# Changing an antibody Fv against a thioredoxin domain-containing protein

The target was a thioredoxin domain-containing protein from unclassified Betaproteobacteria.

Target sequence: MGEALKRNDGLLVICLCAAWCYVCNDFQPVVARMALADGANRYLWLDIEDDAALADDIEIDNFPTFAVYRGGESLFFGVTRAQEGAVARTIAALAQSDARPIEVPEAVAKLPAALASATQSG

Starting Fv, with heavy (H:) and light (L:) chains each numbered sequentially: VH: QVQLQESGPGLVKPSETLSVTCTVSGGSISSSNYLWGWIRQPPGKGLEWIGSIYYPDITFYNPSLKSRVTISVDTSKNQFSLKLSSVTAADTAVYYCARRKVELDGKILEGGSNYFDHWGQGTLVTVSS VL: DIQMTQSPSTLSASVGDSVTITCRASQSISSLLAWYQQKPGKAPKLLIYKASTLQSGVPSRFSGSGSGTEFTLTISSLQPDDFATYYCQQYYTAPYTFGQGTKLEIK

This is the structural model for those sequences.
């Protein structure tokens, strides 16, 4: 079921990466550990090639790239350092109630809705 | 149907290392959908989470035990193991292995899905000289 | 660490009764709470997760409610099979702590 995507009381944190990227391969277990330990937020790993149906229209210059949302509104879209501390500080800042929506490309803005549509079946 | 079965030494001397192994059947230890955990229960008392592993080597340990605990995986035998060093009588307990669901609905890792949906039958380990 | 406090520690009831067991967290855990049933000599069995979602195969006479710091497990129309010890467990943050248990005994 896609119930995780319907919760909007925390952040949706999306990491966009590629399997051929060494930085991504080294970083994926770090993001997995953050996700498995963080009960407040939801994390998604999107591979730009394997998940092209969702990521094809998103322009990405470097990895890792994060897109972060609350309630379907974009709070962050950008490249981060592939370091747990840096990402954790960004997520903590965005989790504060005074974090404000930002303008992002349309493909990024629509990503939460596209994910909700895709969750019915594997 | 997944099944988990613990095997352990029964008796361990104080100051030595306690070692318990969980054999998984009807499912794969390397599945991305699950964490594999250890929980213990002293006789007549409540439950304590020891730690968990997400294949191949992402581990989470109870801070109260972190300096003494190691959890590892052997994929060739479809097993995961617990080692607890420098044991005392306080470590006498039934040791359970368990499966913890990871919500991977369209690749979403929901951290709030850390409940244990399948348990082994448990194995008693007594620490006594 | 998040402390989970169950009440009562022991509860006596008769077949056909309805009972409520309470679990309180020392800080908010949102709805990230599970309930387990344990019979003597057996492993715990998952009943409820996400505070109120019934695990597959669990009878509908079990129900859960709550969010934040206060949670309840209600068992309506008790059956002989329901006399056991019940544990709550938070899974909001490590260490994933359990309540001390509530023993439900036949009256």
């Amino acid at each position: 079921m896609g119930e995780a995507l319907k919760r909007n009381d925390g952040l949706l944190v999306i990491c966009l990466c590629a399997a051929w990227c060494y930085v991504c391969n080294d970083f994926q277990p770090v993001v997995a550990r953050m996700a498995l330990a963080d009960g407040a937020n939801r994390y998604l790993w999107l591979d730009i090639e394997d998940d092209a149906a969702l990521a094809d229209d998103i322009e990405i210059d470097n990895f890792p790239t994060f897109a972060v949302y609350r309630g379907g509104e974009s709070l962050f879209f950008g490249v981060t350092r592939a370091q747990e501390g840096a990402v954790a500080r960004t997520i903590a800042a965005l989790a504060q109630s005074d974090a404000r929506p930002i303008e992002v490309p349309e493909a990024v803005a629509k990503l939460p809705a596209a994910l909700a549509s895709a969750t019915q079946s594997g | 149907q997944v099944q988990l079965q613990e095997s352990g030494p029964g008796l361990v001397k104080p100051s030595e290392t306690l070692s318990v192994t969980c054999t998984v059947s009807g499912g794969s230890i390397s599945s991305s959908n699950y964490l594999w955990g250890w929980i213990r229960q002293p006789p007549g008392k409540g439950l304590e989470w020891i730690g968990s592993i997400y294949y191949p080597d992402i581990t989470f340990y109870n801070p109260s035990l972190k300096s003494r605990v190691t959890i590892s995986v052997d994929t060739s035998k479809n097993q995961f193991s617990l080692k607890l060093s420098s044991v005392t009588a306080a470590d006498t307990a039934v040791y359970y292995c368990a499966r913890r669901k990871v919500e991977l609905d369209g690749k979403i890792l929901e951290g709030g899905s850390n409940y244990f949906d399948h348990w082994g039958q448990g194995t008693l380990v007594t620490v006594s000289s | 660490d998040i402390q989970m406090t169950q009440s009562p520690s022991t509860l006596s009831a008769s077949v056909g009764d309805s009972v409520t067991i309470t679990c309180r967290a020392s800080q908010s855990i949102s709805s990230l709470l599970a309930w387990y049933q344990q019979k003597p000599g057996k492993a715990p069995k998952l009943l409820i997760y996400k505070a109120s979602t019934l695990q597959s195969g669990v009878p509908s006479r079990f129900s859960g409610s709550g969010s934040g710091t206060e949670f309840t497990l209600t068992i309506s129309s008790l059956q002989p099979d329901d006399f056991a010890t019940y544990y709550c467990q938070q899974y909001y943050t490590a260490p994933y702590t359990f309540g001390q248990g509530t023993k439900l005994e036949i009256k």

All structures, and all gains, losses and ties in binding, were computed estimates rather than measurements.

## Step 1: Y to I at position L:96

With Y changed to I at position L:96, in CDR-L3, predicted binding deteriorated. The tyrosine had hydrogen-bonded to the backbone of target L36, which the shorter, nonpolar isoleucine side chain cannot do. The variant could not be placed reliably on the target, so that explanation remained tentative. The starting design stayed as the reference, the best design so far.

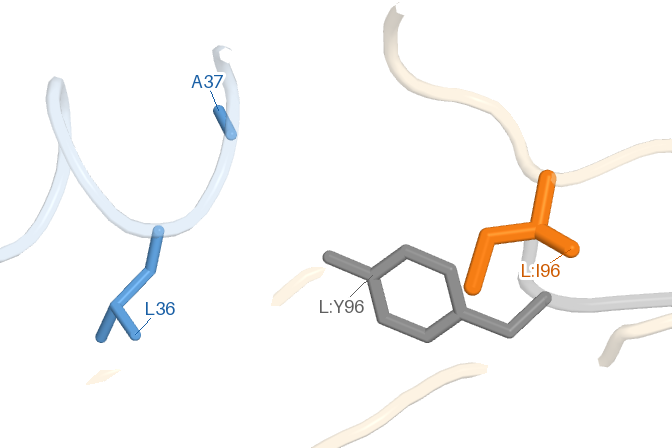
Y to I at position L:96, with the old side chain in gray, the new one in orange and target L36 and A37 in blue. Here and below, any dashes link polar atoms that lie close in one sampled model; the text goes by what most predictions agree on, which may be fewer bonds.

## Step 2: K to Y at position H:107

The variant with K to Y at position H:107, in CDR-H3, performed worse than the reference in the predictions and was dropped. The lysine had lain against target D51 and formed a salt bridge with it. Removing the positive charge beside that carboxylate was a plausible cost, although no dependable bound structure emerged to confirm it.

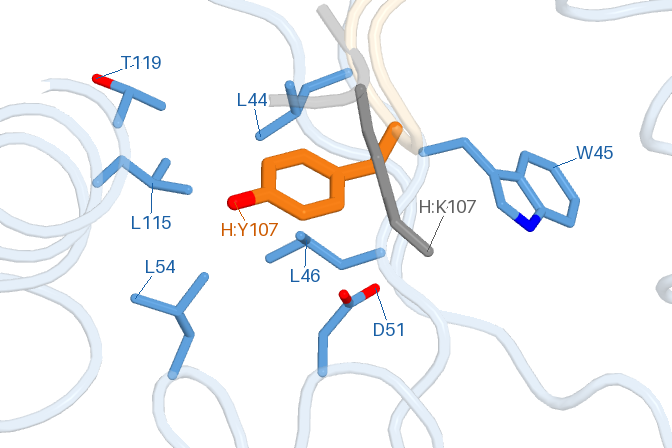
K to Y at position H:107, with target residues including L44, W45 and D51.

## Step 3: I to T at position H:108

After I to T at position H:108, in CDR-H3, modelled binding resembled that of the reference, which was retained. Isoleucine had rested against target L5 and L44. The smaller, more polar threonine met target M1 instead, while H:D105 lost its contact with M1. The isoleucine's hydrophobic contacts therefore seemed replaceable at this stage.

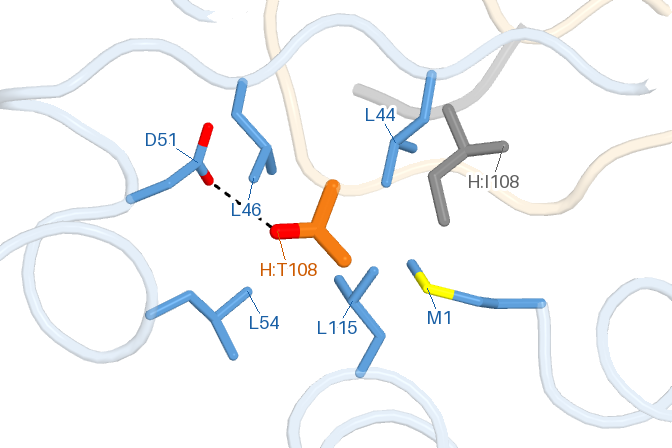
I to T at position H:108, with the old binder overlaid on the new pose near target M1, L44 and L46.

## Step 4: F to L at position H:60

The predicted effect of F to L at position H:60, in CDR-H2, was a large improvement, and this variant became the reference. Both side chains touched target R33, L36 and A37, so the direct partners did not explain the gain.

The differences lay in CDR-H3. H:L104 reached target L36, H:L109 reached target L44, and H:G112 formed a backbone hydrogen bond with target A35. Meanwhile H:V102, H:D105 and H:I108 lost target L36, M1 and L44, respectively. The smaller leucine may have let the neighboring loop settle differently.

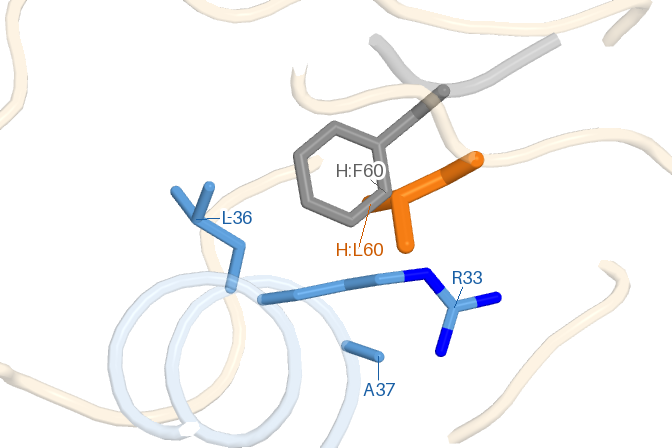
F to L at position H:60, with target R33, L36 and A37.

## Step 5: Y to W at position L:96

The binder bearing Y to W at position L:96 was predicted to hold the target better than the reference, and replaced it. The tyrosine, by now hydrogen-bonded to the backbone of target A37, gave way to an indole lying against that residue.

Nearby, L:A94 gained packing and a backbone hydrogen bond with target A37, and L:Y92 gained a backbone bond with target A40. In exchange, H:L104 and H:N114 lost target L36, and H:G112 lost target A35. Together with step 1, this suggested that a large aromatic side chain helped seat CDR-L3, even without the hydroxyl.

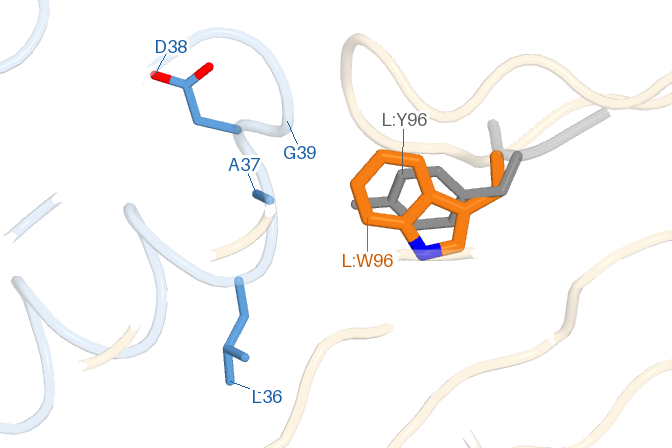
Y to W at position L:96, with target L36, A37, D38 and G39.

## Step 6: L to M at position H:60

When L was changed to M at position H:60, binding was expected to be poorer, so leucine stayed. Methionine met the same target residues, R33, L36 and A37, and H:D105 regained target M1. These contacts did not account for the decline.

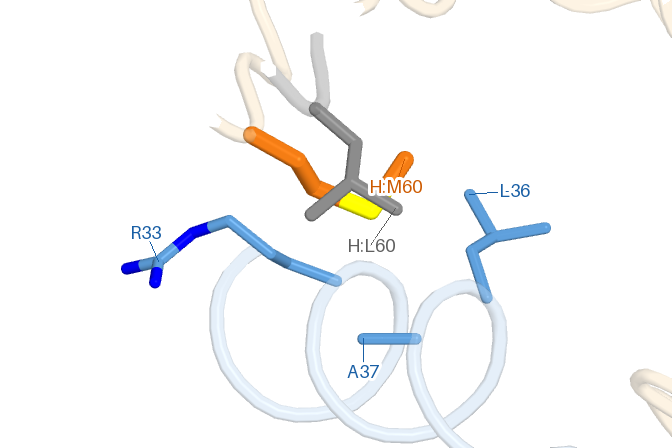
L to M at position H:60, with target R33, L36 and A37.

## Step 7: Y to H at position L:92

With Y to H at position L:92, in CDR-L3, predicted binding remained about the same, and the change was not kept. Histidine preserved the backbone hydrogen bonds to target G39 and A40 and the packing against A40. Because those bonds used the main chain, the identity of the ring probably mattered little. An added salt bridge between H:K107 and target D50 brought no evident net benefit.

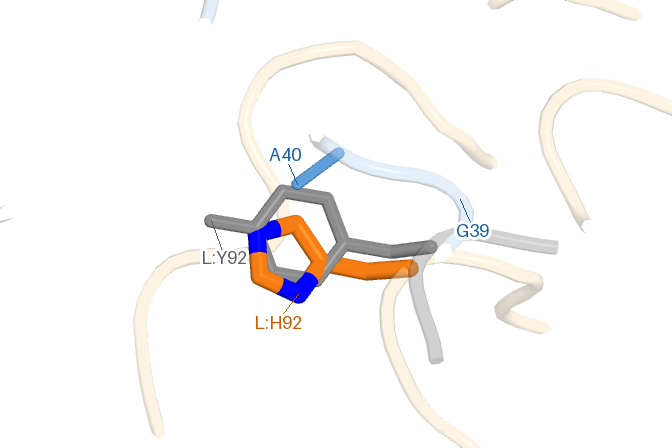
Y to H at position L:92, with target G39 and A40.

## Step 8: L to F at position H:104

The variant with L to F at position H:104, in CDR-H3, performed on par with the reference in the predictions. Leucine had touched target M1 and A4 in this reference, whereas phenylalanine found no lasting partner. These contacts near the target's N-terminus apparently contributed little, and the reference was unchanged.

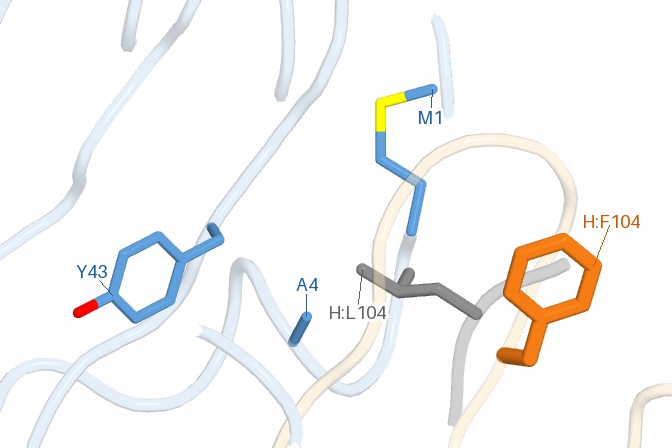
L to F at position H:104, with target M1, A4 and Y43.

## Step 9: L to Y at position L:32

After L to Y at position L:32, in CDR-L1, computed binding trailed that of the reference, and leucine was kept. Both residues lay against target G39, and the variant added a hydrogen bond from H:D105 to the backbone of target A4. No lost contact explained the result. Glycine lets a partner approach the backbone closely, and the bulkier tyrosine may have fitted that spot less comfortably.

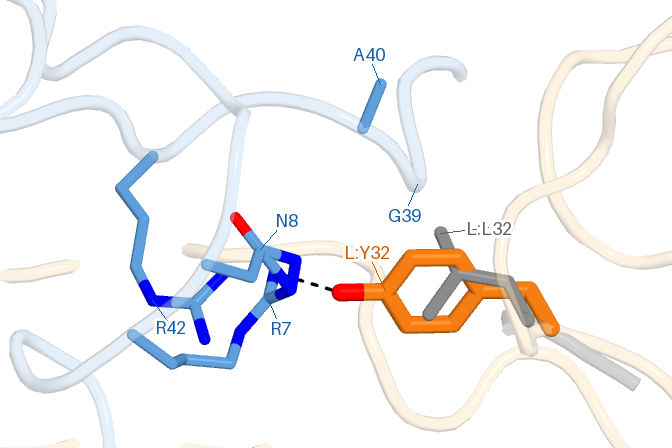
L to Y at position L:32, with target R7, N8, G39, A40 and R42.

## Step 10: L to P at position H:109

The modelled effect of L to P at position H:109, in CDR-H3, was improved target engagement, making this the new reference. Leucine had touched target A32, while proline covered both A32 and L36 on the same helical face.

H:D105 gained a salt bridge with target R42 and packing against L44, and H:K107 reached target Q28. The H:K107 salt bridge to target D51 disappeared, as did the L:Y92 backbone bond to target A40. Proline's ring restricts the backbone, so it may have favored a loop shape that suited this surface.

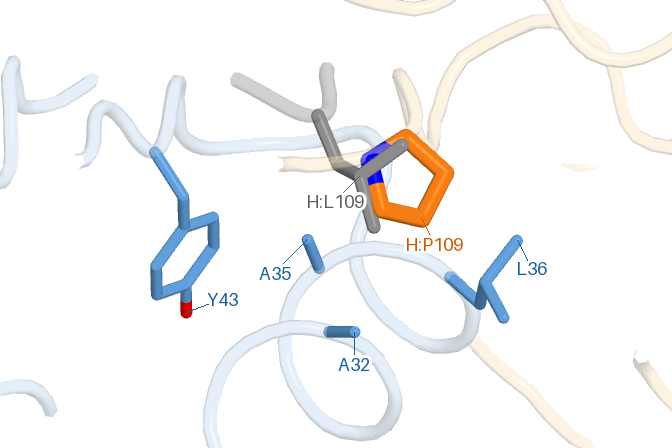
L to P at position H:109, with target A32, A35, L36 and Y43.

## Step 11: Y to T at position L:91

The binder bearing Y to T at position L:91, in CDR-L3, was predicted to hold the target about as well as the reference, and was not carried forward. Tyrosine had only grazed target G39, and threonine made no persistent contact. H:L35 also lost target L36, suggesting that neither contact bore much load.

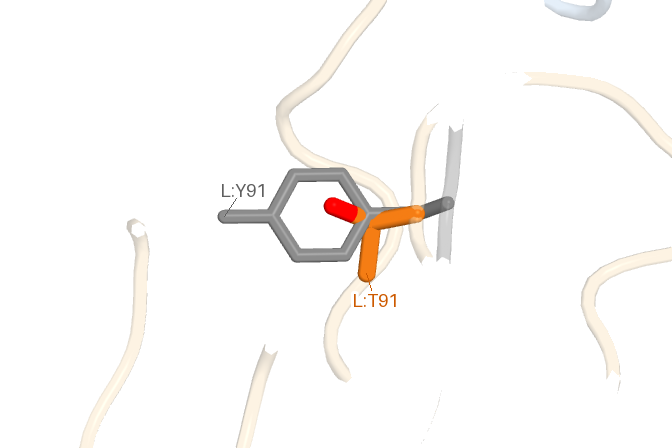
Y to T at position L:91, with no target residue near enough to be drawn.

## Step 12: I to L at position H:108

When I was changed to L at position H:108, binding was expected to be better, and the variant became the reference. The isoleucine's surroundings had shifted since step 3, to target V31, A32, Y43 and W45. Leucine kept A32, Y43 and W45 and exchanged V31 for L44.

The two side chains are isomers, but leucine branches farther from the backbone, which may have fitted the target's strand better. The gain came despite H:L35 losing target L36 and H:K107 losing target Q28.

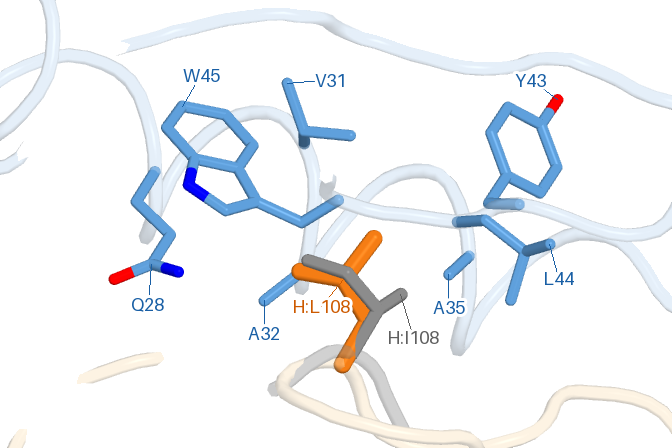
I to L at position H:108, with target residues including V31, A32, Y43, L44 and W45.

## Step 13: T to S at position H:59

With T to S at position H:59, in CDR-H2, predicted binding was essentially unchanged, and threonine stayed. Either residue only brushed target R33, so the methyl group that distinguishes them probably had little part in the interface.

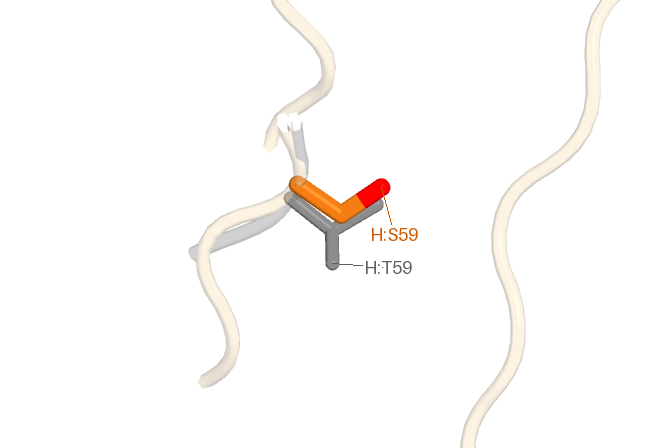
T to S at position H:59, with no target residue within drawing distance.

## Step 14: L to I at position L:32

The variant with L to I at position L:32 performed level with the reference in the predictions and was not adopted. Isoleucine lay against target G39 as leucine had. Set beside the tyrosine of step 9, this suggested that a medium aliphatic side chain suited the site, whatever its branching.

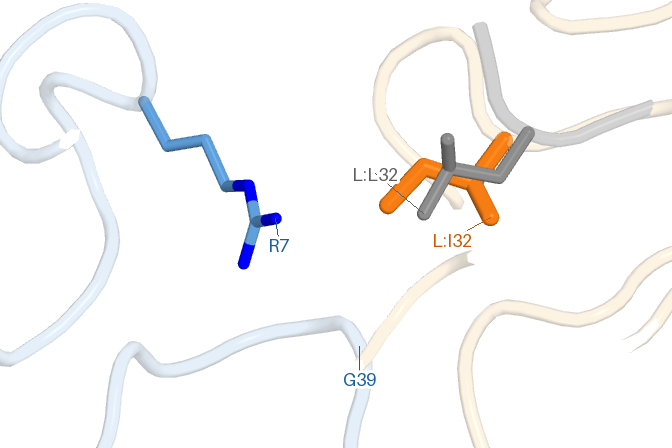
L to I at position L:32, with target R7 and G39.

## Step 15: L to M at position H:60

When L to M at position H:60 was repeated on the current reference, modelled binding resembled that with leucine, which was retained. Leucine now touched only target L36 and A37, and methionine added R33 without clear benefit. The same change had been unfavorable in step 6, so its effect appeared to depend on the intervening CDR-H3 changes.

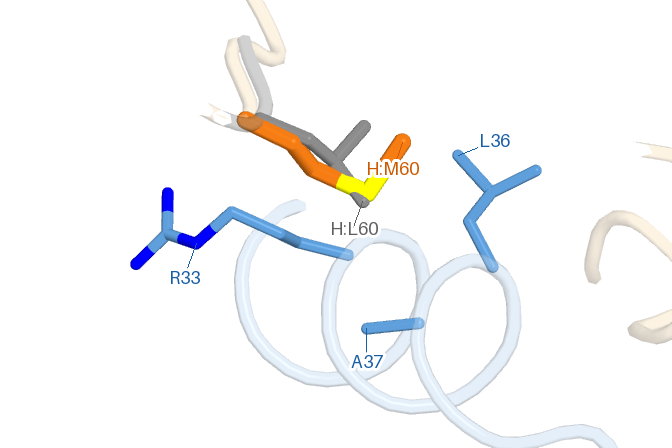
L to M at position H:60, beside target R33, L36 and A37.

## Step 16: L to F at position H:60

The computed effect of L to F at position H:60, a return to the starting residue, was about neutral, and the reference stood. Phenylalanine added target R33 to L36 and A37. The H:T59 backbone hydrogen-bonded to target R33 and H:L108 reached target V31, while H:I58 lost target P29.

Leucine's large predicted advantage in step 4 had thus faded. Perhaps the altered CDR-H3 no longer needed a smaller residue here to settle against the target.

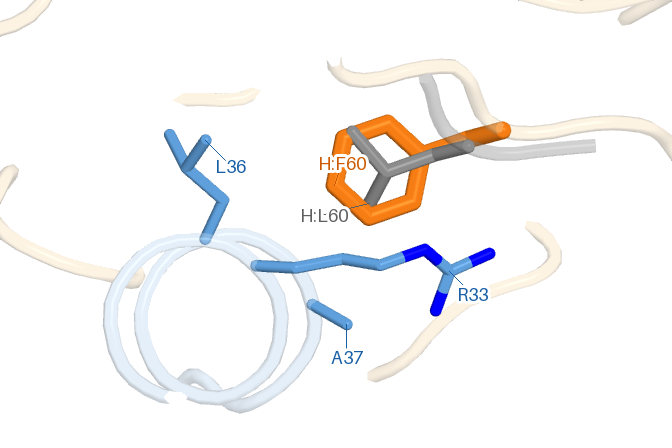
L to F at position H:60, with target R33, L36 and A37.

## Step 17: P to A at position H:109

The binder bearing P to A at position H:109 was predicted to hold the target far more weakly than the reference, so proline stayed. Alanine lost the packing against target A32 and L36 and formed a backbone hydrogen bond with target Y43 instead. H:D105 lost target R42 and L44, and H:K107 lost target W45.

A restored salt bridge from H:K107 to target D51 did not compensate, nor did contacts from H:L35 to target L36 and H:E110 to target R42. The Y43 and D51 interactions recalled the starting design, supporting the inference that proline held a loop arrangement that neither leucine nor alanine maintained.

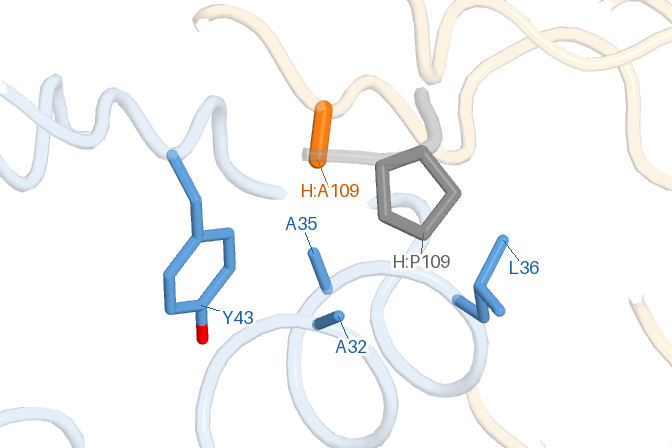
P to A at position H:109, with target A32, A35, L36 and Y43.

## The final design and what the target favored

The best design came from step 12 and was predicted to bind far better than the start, with a confidently modelled interface. It carried F to L at position H:60, I to L at position H:108, L to P at position H:109 and Y to W at position L:96.

Final Fv: VH: QVQLQESGPGLVKPSETLSVTCTVSGGSISSSNYLWGWIRQPPGKGLEWIGSIYYPDITLYNPSLKSRVTISVDTSKNQFSLKLSSVTAADTAVYYCARRKVELDGKLPEGGSNYFDHWGQGTLVTVSS VL: DIQMTQSPSTLSASVGDSVTITCRASQSISSLLAWYQQKPGKAPKLLIYKASTLQSGVPSRFSGSGSGTEFTLTISSLQPDDFATYYCQQYYTAPWTFGQGTKLEIK

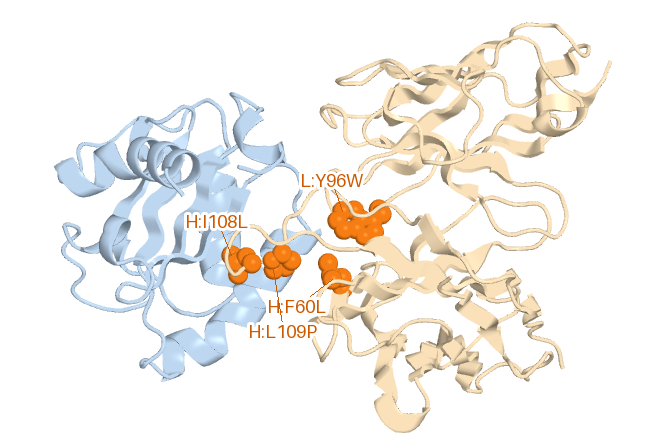
The whole final complex, with the target in pale blue, the binder in pale orange and the changed side chains as orange spheres.

The predictions favored nonpolar coverage of the target helix around A32, L36 and A37 and of the strand from Y43 to W45. CDR-H3 spanned the two, faring best with leucine at H:108 and a constraining proline at H:109. H:Y54, H:I58 and H:V102 covered more of the helix, as did H:60, where leucine, methionine and phenylalanine ended up comparable.

Complementary charges surrounded this patch, pairing H:D105 with target R42, H:K107 with target D50 and L:K50 with target E3, although only H:107 was varied. L:Y92 and L:A94 bonded to the backbone of target G39 and A37, respectively. The predictions also favored a medium aliphatic residue at L:32 and tryptophan at L:96, though the latter was not among the final model's steady contacts.

They argued against alanine at H:109, isoleucine at L:96, and tyrosine at H:107 or L:32. The changes tried at H:59, H:104, L:91 and L:92 made little difference, so the features most worth preserving appeared to be the shape of CDR-H3 and its fit across the target's helix and strand.